Student: The target is a Rieske 2Fe-2S domain-containing protein from Spongiibacteraceae, with this sequence: MQLVIESDGKRELIETPELKPETSVQIDAFKKDLLVVKDASGEVYAIENYCPHAIQKLADGEVIGSMIKCKKHGAVFSLVDGRCIGNERIGNLNKYSVSEVDGAIIIKL

The starting design is a 71-residue minibinder: GAAGNNPPLTAADRVQVARALRRIVESFEQAKRQGKAEELSRIRQQMMRAALDRDFERFQRLEQQAEDLLQ

Folding the sequences together gives this model.
């Protein structure tokens, strides 16, 4: 899987093994800790690898359908819009723009 | 659930969950134009809960309700 991470006109090219549905991979790029997640339908999302509720990496959490569950407190977030299920007072996931061009996944920070 | 009474969703069901929830989010601009955004948001939360409870029959009923809302 080819990732193109773009930030402020700069690009970083990263190759990873292809993600299986409902799995994720942690990526360091431009001094950010990113989590790239594939949902059950094959759609790809890019988020900051930290739970909005607590200082906890989301890479250790479970991906279910189009949702991700934080391991520490079990807060569940939609990958589609970043919102926490059932608690609007918890902040949203920090999501980045994702597109696909000629088999490469473009992530714009 | 605590007792695990509902069986795990199949892979096909989880795909349908992911696609349906994406369609719901994409429908919010239409819902706002129709004055239905609050109701659609409530249905979406119920759909996400149904998926977490592995209650796919309830998920599908809620999906139909969302579709009917926005006709």

Where do they meet?

Tutor: On a patch of target strands and loops. From the binder's first helix, Arg14 pairs with target Glu22, Ala18 rests on Ser66, and Arg22 reaches Asp39. From its second helix, Arg44 pairs with target Asp81, while Met48 and Leu52 lie against Met67 and Ile85. All structures and binding effects here are model predictions, so experiments might show something different.

Student: Each round mutates the best design so far, the incumbent. Does A18S/R44S compromise recognition of the target?

Tutor: Yes, predicted recognition is compromised, and no reliable pose emerges. The binder gains a hydroxyl where Ala18 meets target Ser66 and gives up the charge that pairs Arg44 with target Asp81. Either could be responsible.

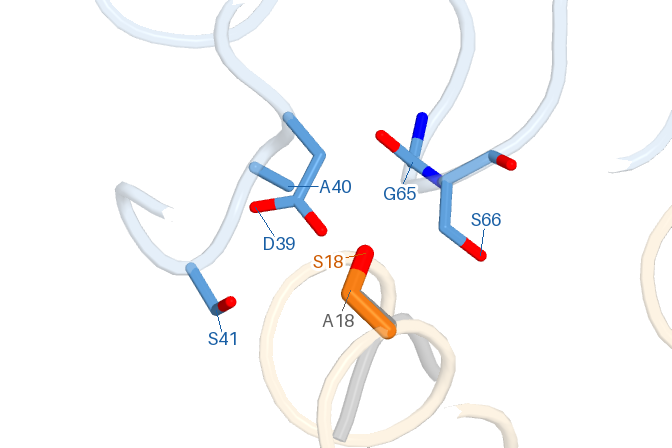
A18S near target Ser41, Gly65 and Ser66, with the old side chain gray, the new one orange and target residues blue. Each close-up shows one of several predicted models, with close polar atoms joined by dashes; only those that persist from model to model count as bonds in the text.

Student: Is R22K likely to hurt the interaction?

Tutor: No, it probably stays the same, and the incumbent stands. Binder Arg22 forms a salt bridge with target Asp39, hydrogen-bonds to Ser41 and touches Glu43 and Val80. Lysine trades these for a salt bridge with Glu43, so keeping the positive charge may be enough.

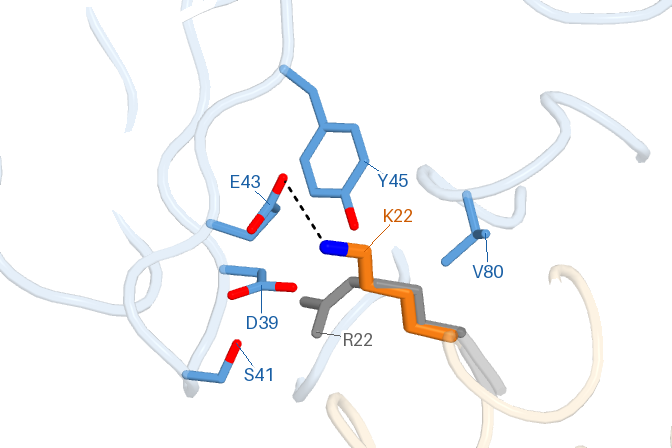
R22K beside target Asp39, Ser41, Glu43 and Val80.

Student: Tell me plainly whether M48L helps or harms binding.

Tutor: It harms predicted binding, leaving the pose uncertain. Binder Met48 lies against target Met67, Ser78 and Ile85. Leucine is also hydrophobic, but its shorter, branched side chain may fit that surface less well than flexible methionine.

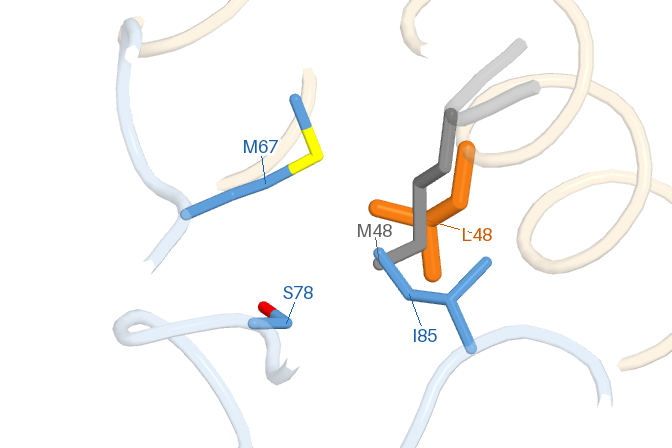
M48L beside target Met67, Ser78 and Ile85.

Student: Does A18D compromise recognition?

Tutor: Yes, severely in the prediction, with no dependable pose. Binder Ala18 sets just a methyl group against target Ser66. Aspartate brings extra bulk and a negative charge near target Asp39 and Glu43, which plausibly repel it.

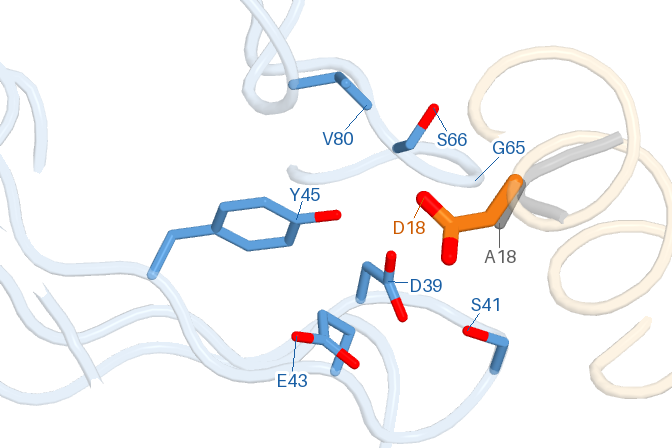
A18D overlaid on the incumbent's pose, near target Asp39, Glu43 and Ser66.

Student: Could you say whether A18K is likely to hurt the interaction?

Tutor: Yes, it likely hurts a great deal, and the binder finds no convincing placement. Since both charges fare badly, repulsion cannot be the whole story. A long side chain may be hard to accommodate where alanine meets target Ser66.

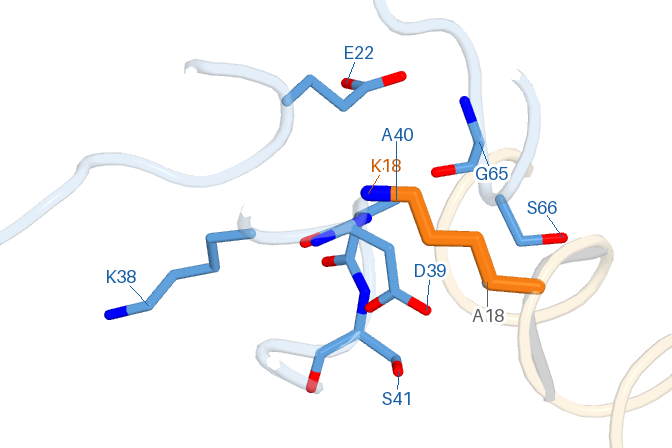
A18K overlaid on the incumbent's pose, near target Asp39, Gly65 and Ser66.

Student: Does R14H/A18R help or harm?

Tutor: It harms predicted binding, though a pose survives. Binder His14 touches target Ala40 and Ser41, losing arginine's salt bridge with Glu22. Binder Arg18 hydrogen-bonds to target Ser41 and pairs with Glu43, while other contacts along the helix shift. A long residue can therefore fit at 18, perhaps by reaching polar partners, but I cannot divide the loss between the mutations.

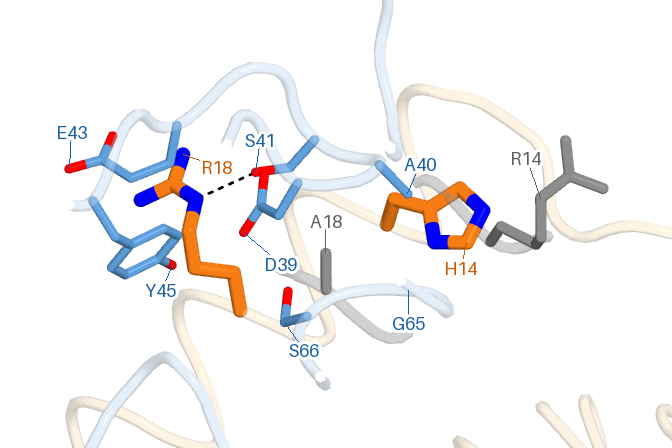
R14H/A18R near target Ala40, Ser41, Glu43 and Ser66.

Student: Is recognition compromised by R22M?

Tutor: Yes, predicted recognition falls sharply, and the pose is unresolved. Methionine is long and flexible like binder Arg22 but cannot form its salt bridge with target Asp39. Given that lysine is tolerated, charge looks more important than length.

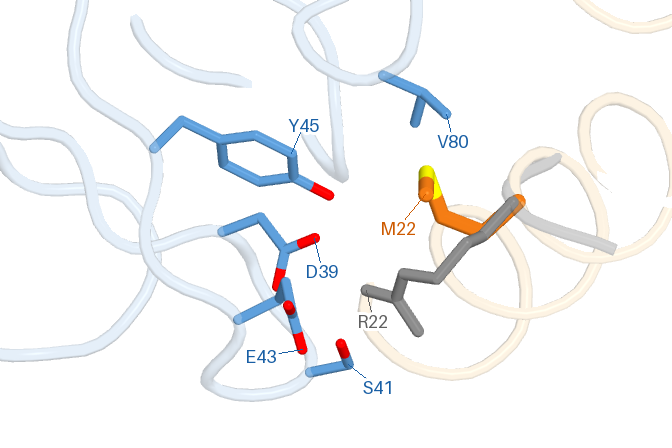
R22M overlaid on the incumbent's pose, near target Asp39, Ser41 and Glu43.

Student: Would you expect A51S to hurt the interaction?

Tutor: Yes, it likely does. Binder residue 51 only grazes target Met67, whether alanine or serine, yet binder Ala18 and Arg19 lose their contacts with target Ser66 and Ser41. The local contact doesn't explain this, although serine's weaker preference for helices might contribute.

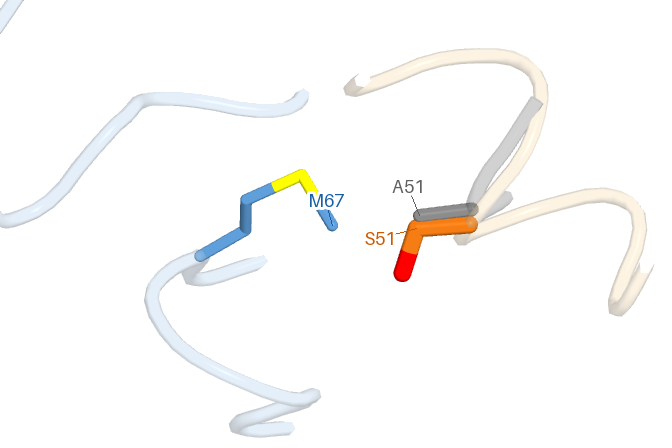
A51S beside target Met67.

Student: Tell me plainly whether L52D helps or harms.

Tutor: It harms predicted binding greatly, and no trustworthy pose remains. Binder Leu52 covers target Met67, Val76 and Ile85. Aspartate would have to shed water to sit on that hydrophobic patch, with no opposite charge to compensate.

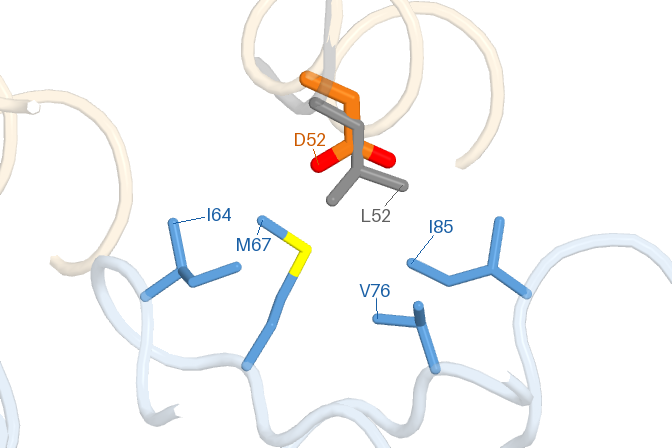
L52D overlaid on the incumbent's pose, near target Met67, Val76 and Ile85.

Student: Does R14Q/R22Q compromise recognition?

Tutor: Yes, heavily in the model, which cannot place the binder with confidence. Glutamine can hydrogen-bond, but being neutral it replaces neither salt bridge, to target Glu22 or Asp39. This fits a need for positive charge at binder position 22, without isolating either mutation.

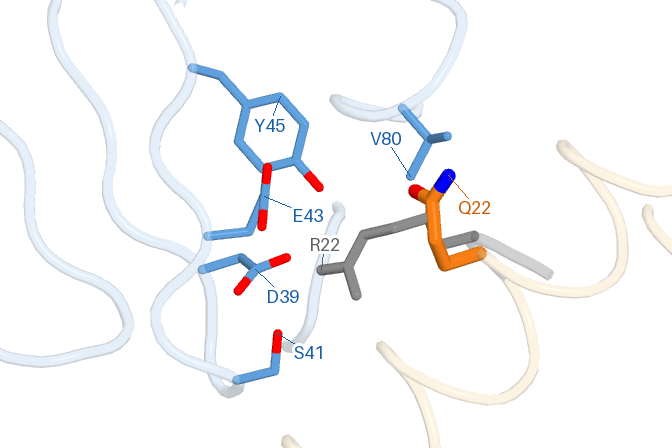
R22Q overlaid on the incumbent's pose, near target Asp39, Ser41 and Glu43.

Student: Is A18M likely to hurt the interaction?

Tutor: Yes, it probably hurts badly, and the pose is again uncertain. Methionine is uncharged, so crowding where binder Ala18 meets target Ser66 is a reasonable inference. It also lacks the polar tip that lets arginine engage target Glu43.

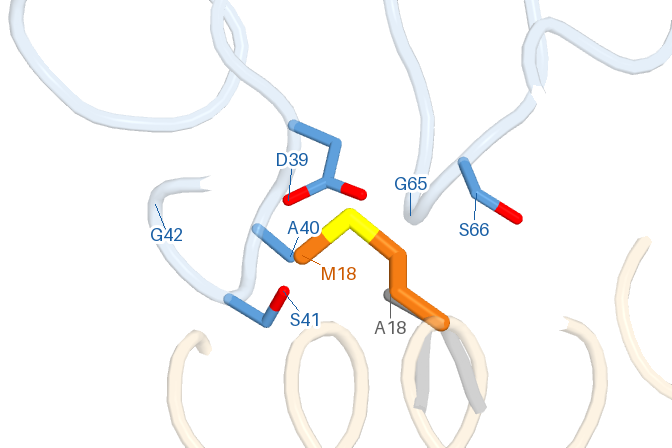
A18M overlaid on the incumbent's pose, near target Ser41, Gly65 and Ser66.

Student: And A18S/R22Y, does that help or harm?

Tutor: It harms predicted binding severely, with no settled pose. Serine alters the contact with target Ser66, and tyrosine puts a neutral ring where arginine pairs with target Asp39. The lost charge is a likely contributor, but serine's share is unknown.

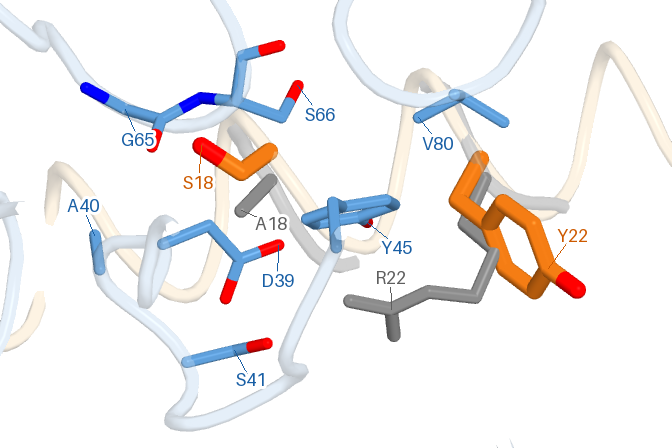
A18S/R22Y overlaid on the incumbent's pose, near target Asp39, Ser41, Ser66 and Val80.

Student: Does R22K/Q45L compromise recognition?

Tutor: No, predicted recognition improves, and this becomes the incumbent. Binder Lys22 pairs with target Glu43, in place of arginine's Asp39, and touches Val80. Binder Gln45 only brushes target Glu88, whereas Leu45 settles against Ile85. Since R22K alone changes little, the added hydrophobic contact probably supplies the gain, though it may depend on the lysine.

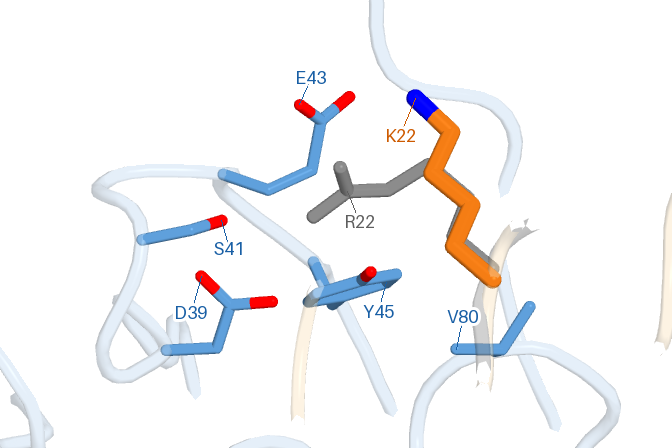
R22K beside target Asp39, Glu43 and Val80.

Student: On this new incumbent, is A18K likely to hurt?

Tutor: Yes, it likely hurts a great deal here too, leaving no reliable pose. Binder Ala18 now nestles against both Gly65 and Ser66 of the target, and lysine presumably disrupts that close approach.

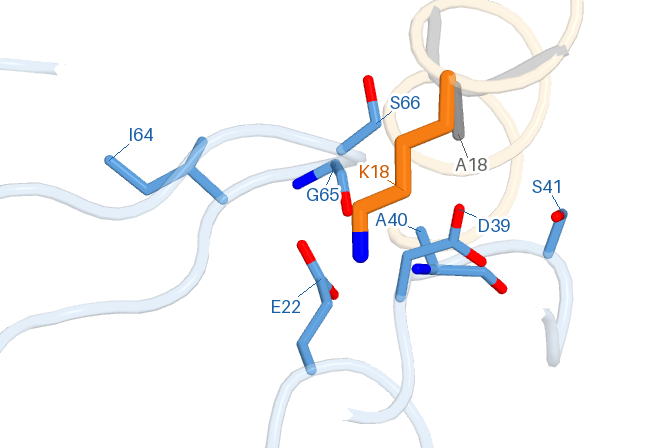
A18K overlaid on the new incumbent's pose, near target Gly65 and Ser66.

Student: Tell me whether R49W helps or harms binding.

Tutor: Neither, really, in the prediction, so the incumbent stays. Binder Arg49 leans on target Ile85, and tryptophan does the same. The large ring finds no new partner, which suggests that extra hydrophobic bulk alone offers little.

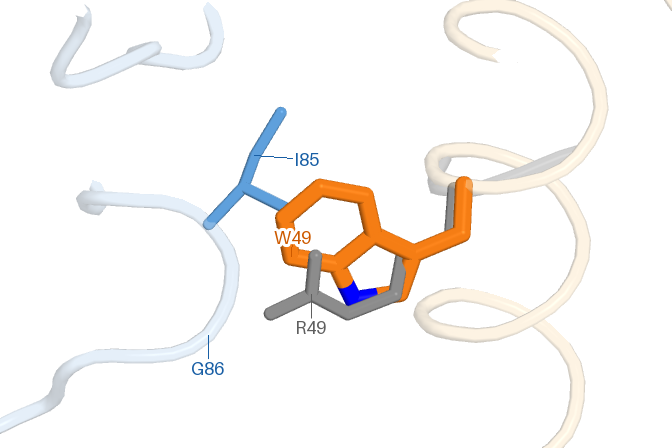
R49W beside target Ile85 and Gly86.

Student: Does L21E compromise recognition?

Tutor: No, predicted recognition improves greatly, and the mutation is kept. Binder Leu21 hardly reaches target Ser66, while Glu21 hydrogen-bonds to target Ser78 and rests against Val80. Its carboxylate can accept a hydrogen bond, which leucine's side chain cannot. These gains apparently outweigh having the like-charged target Asp81 nearby.

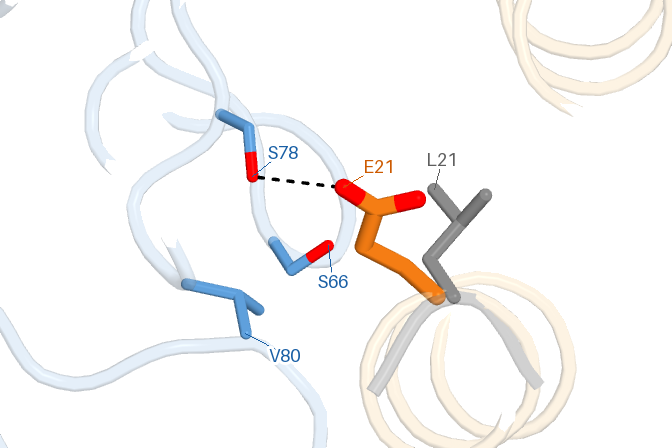
L21E beside target Ser66, Ser78 and Val80.

Student: Could you say whether K22Q/L52D is likely to hurt the interaction?

Tutor: Yes, it likely hurts severely, and the pose becomes unreliable. Binder Lys22 loses the charge that pairs with target Glu43, and aspartate replaces Leu52 against target Met67 and Val76. Both echo earlier losses, though their shares here are inseparable.

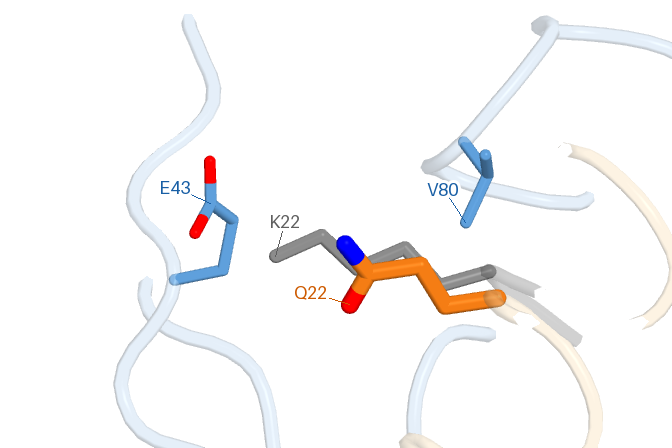
K22Q overlaid on the incumbent's pose, near target Glu43 and Val80.

Student: Plainly, does F28M help or harm?

Tutor: It helps predicted binding and joins the incumbent. Neither residue at binder position 28 touches the target consistently, so the effect seems indirect, perhaps through how the helices settle. Binder Ala18 gains a backbone hydrogen bond to target Ser66, Glu21 packs against target Ser78, and Arg44 reaches target Ile85. Meanwhile, binder Leu52 loses contact with target Met67 and Val76.

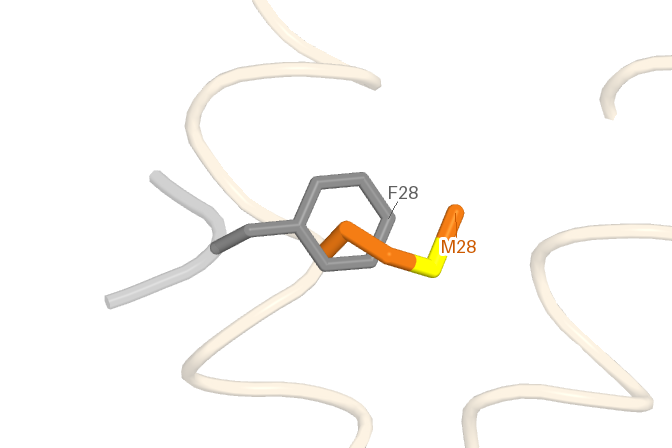
F28M, with no target residue close enough to be drawn.

Student: Does V25H compromise recognition?

Tutor: Yes, predicted recognition is compromised, so valine stays. Binder Val25 touches target Val80 and Asp81, but histidine keeps only Val80. Despite a few new contacts elsewhere, binder Ala18 loses its hydrogen bond to target Ser66, and Lys22 loses a salt bridge it has in the incumbent with target Asp39. The larger ring may nudge the helix out of position.

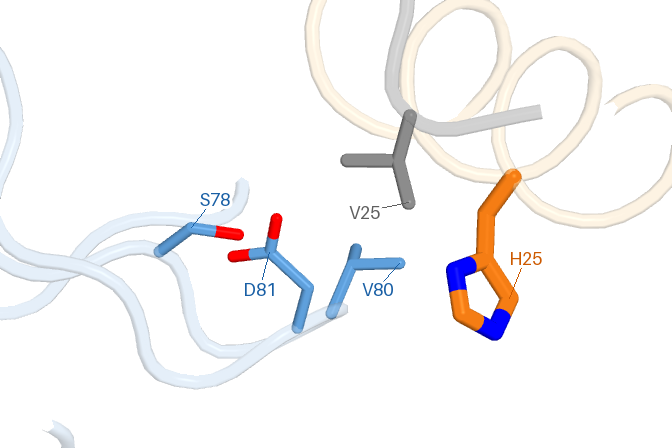
V25H beside target Ser78, Val80 and Asp81.

Student: Which design comes out best overall?

Tutor: The one carrying L21E/R22K/F28M/Q45L, which has a confidently modelled interface and is predicted to bind far better than the start.

Its sequence is: GAAGNNPPLTAADRVQVARAEKRIVESMEQAKRQGKAEELSRIRLQMMRAALDRDFERFQRLEQQAEDLLQ

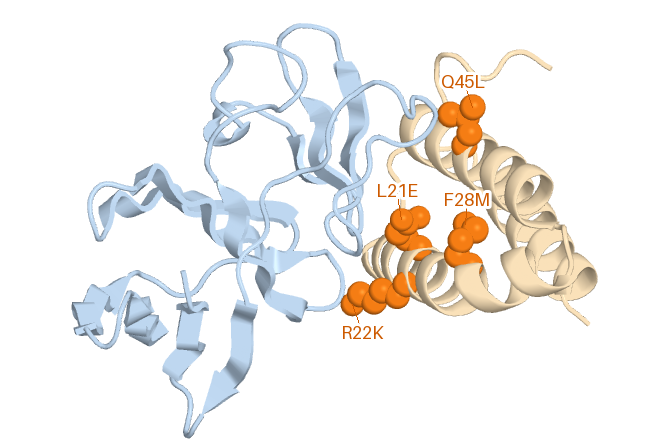
The final complex, with the target pale blue, the binder pale orange and side chains that differ from the start as orange spheres.

Student: So what does this target want from a binder?

Tutor: On the binder's first helix, the predictions favor alanine at 18, close against target Gly65 and Ser66, and glutamate at 21 to hydrogen-bond with target Ser78. Position 22 calls for lysine or arginine facing target Asp39 and Glu43, and 25 for compact valine against target Val80. Methionine at 28 appears to help indirectly.

On the second helix, they favor leucine at 45 against target Ile85 and Gly86, and methionine at 48 over target Met67, Val76 and Ile85. Binder Arg14 and Arg44 keep their salt bridges with target Glu22 and Asp81, although neither is ever changed alone.

The predictions argue against larger residues at binder position 18, neutral ones at 22, histidine at 25, leucine at 48 and serine at 51. Aspartate at 52 is also best avoided, even though Leu52 no longer makes steady contact in the final design. Overall, they favor positive charge toward the target's acidic residues, a hydrogen-bond partner for its Ser78, and well-fitted hydrophobic side chains around its Ile85.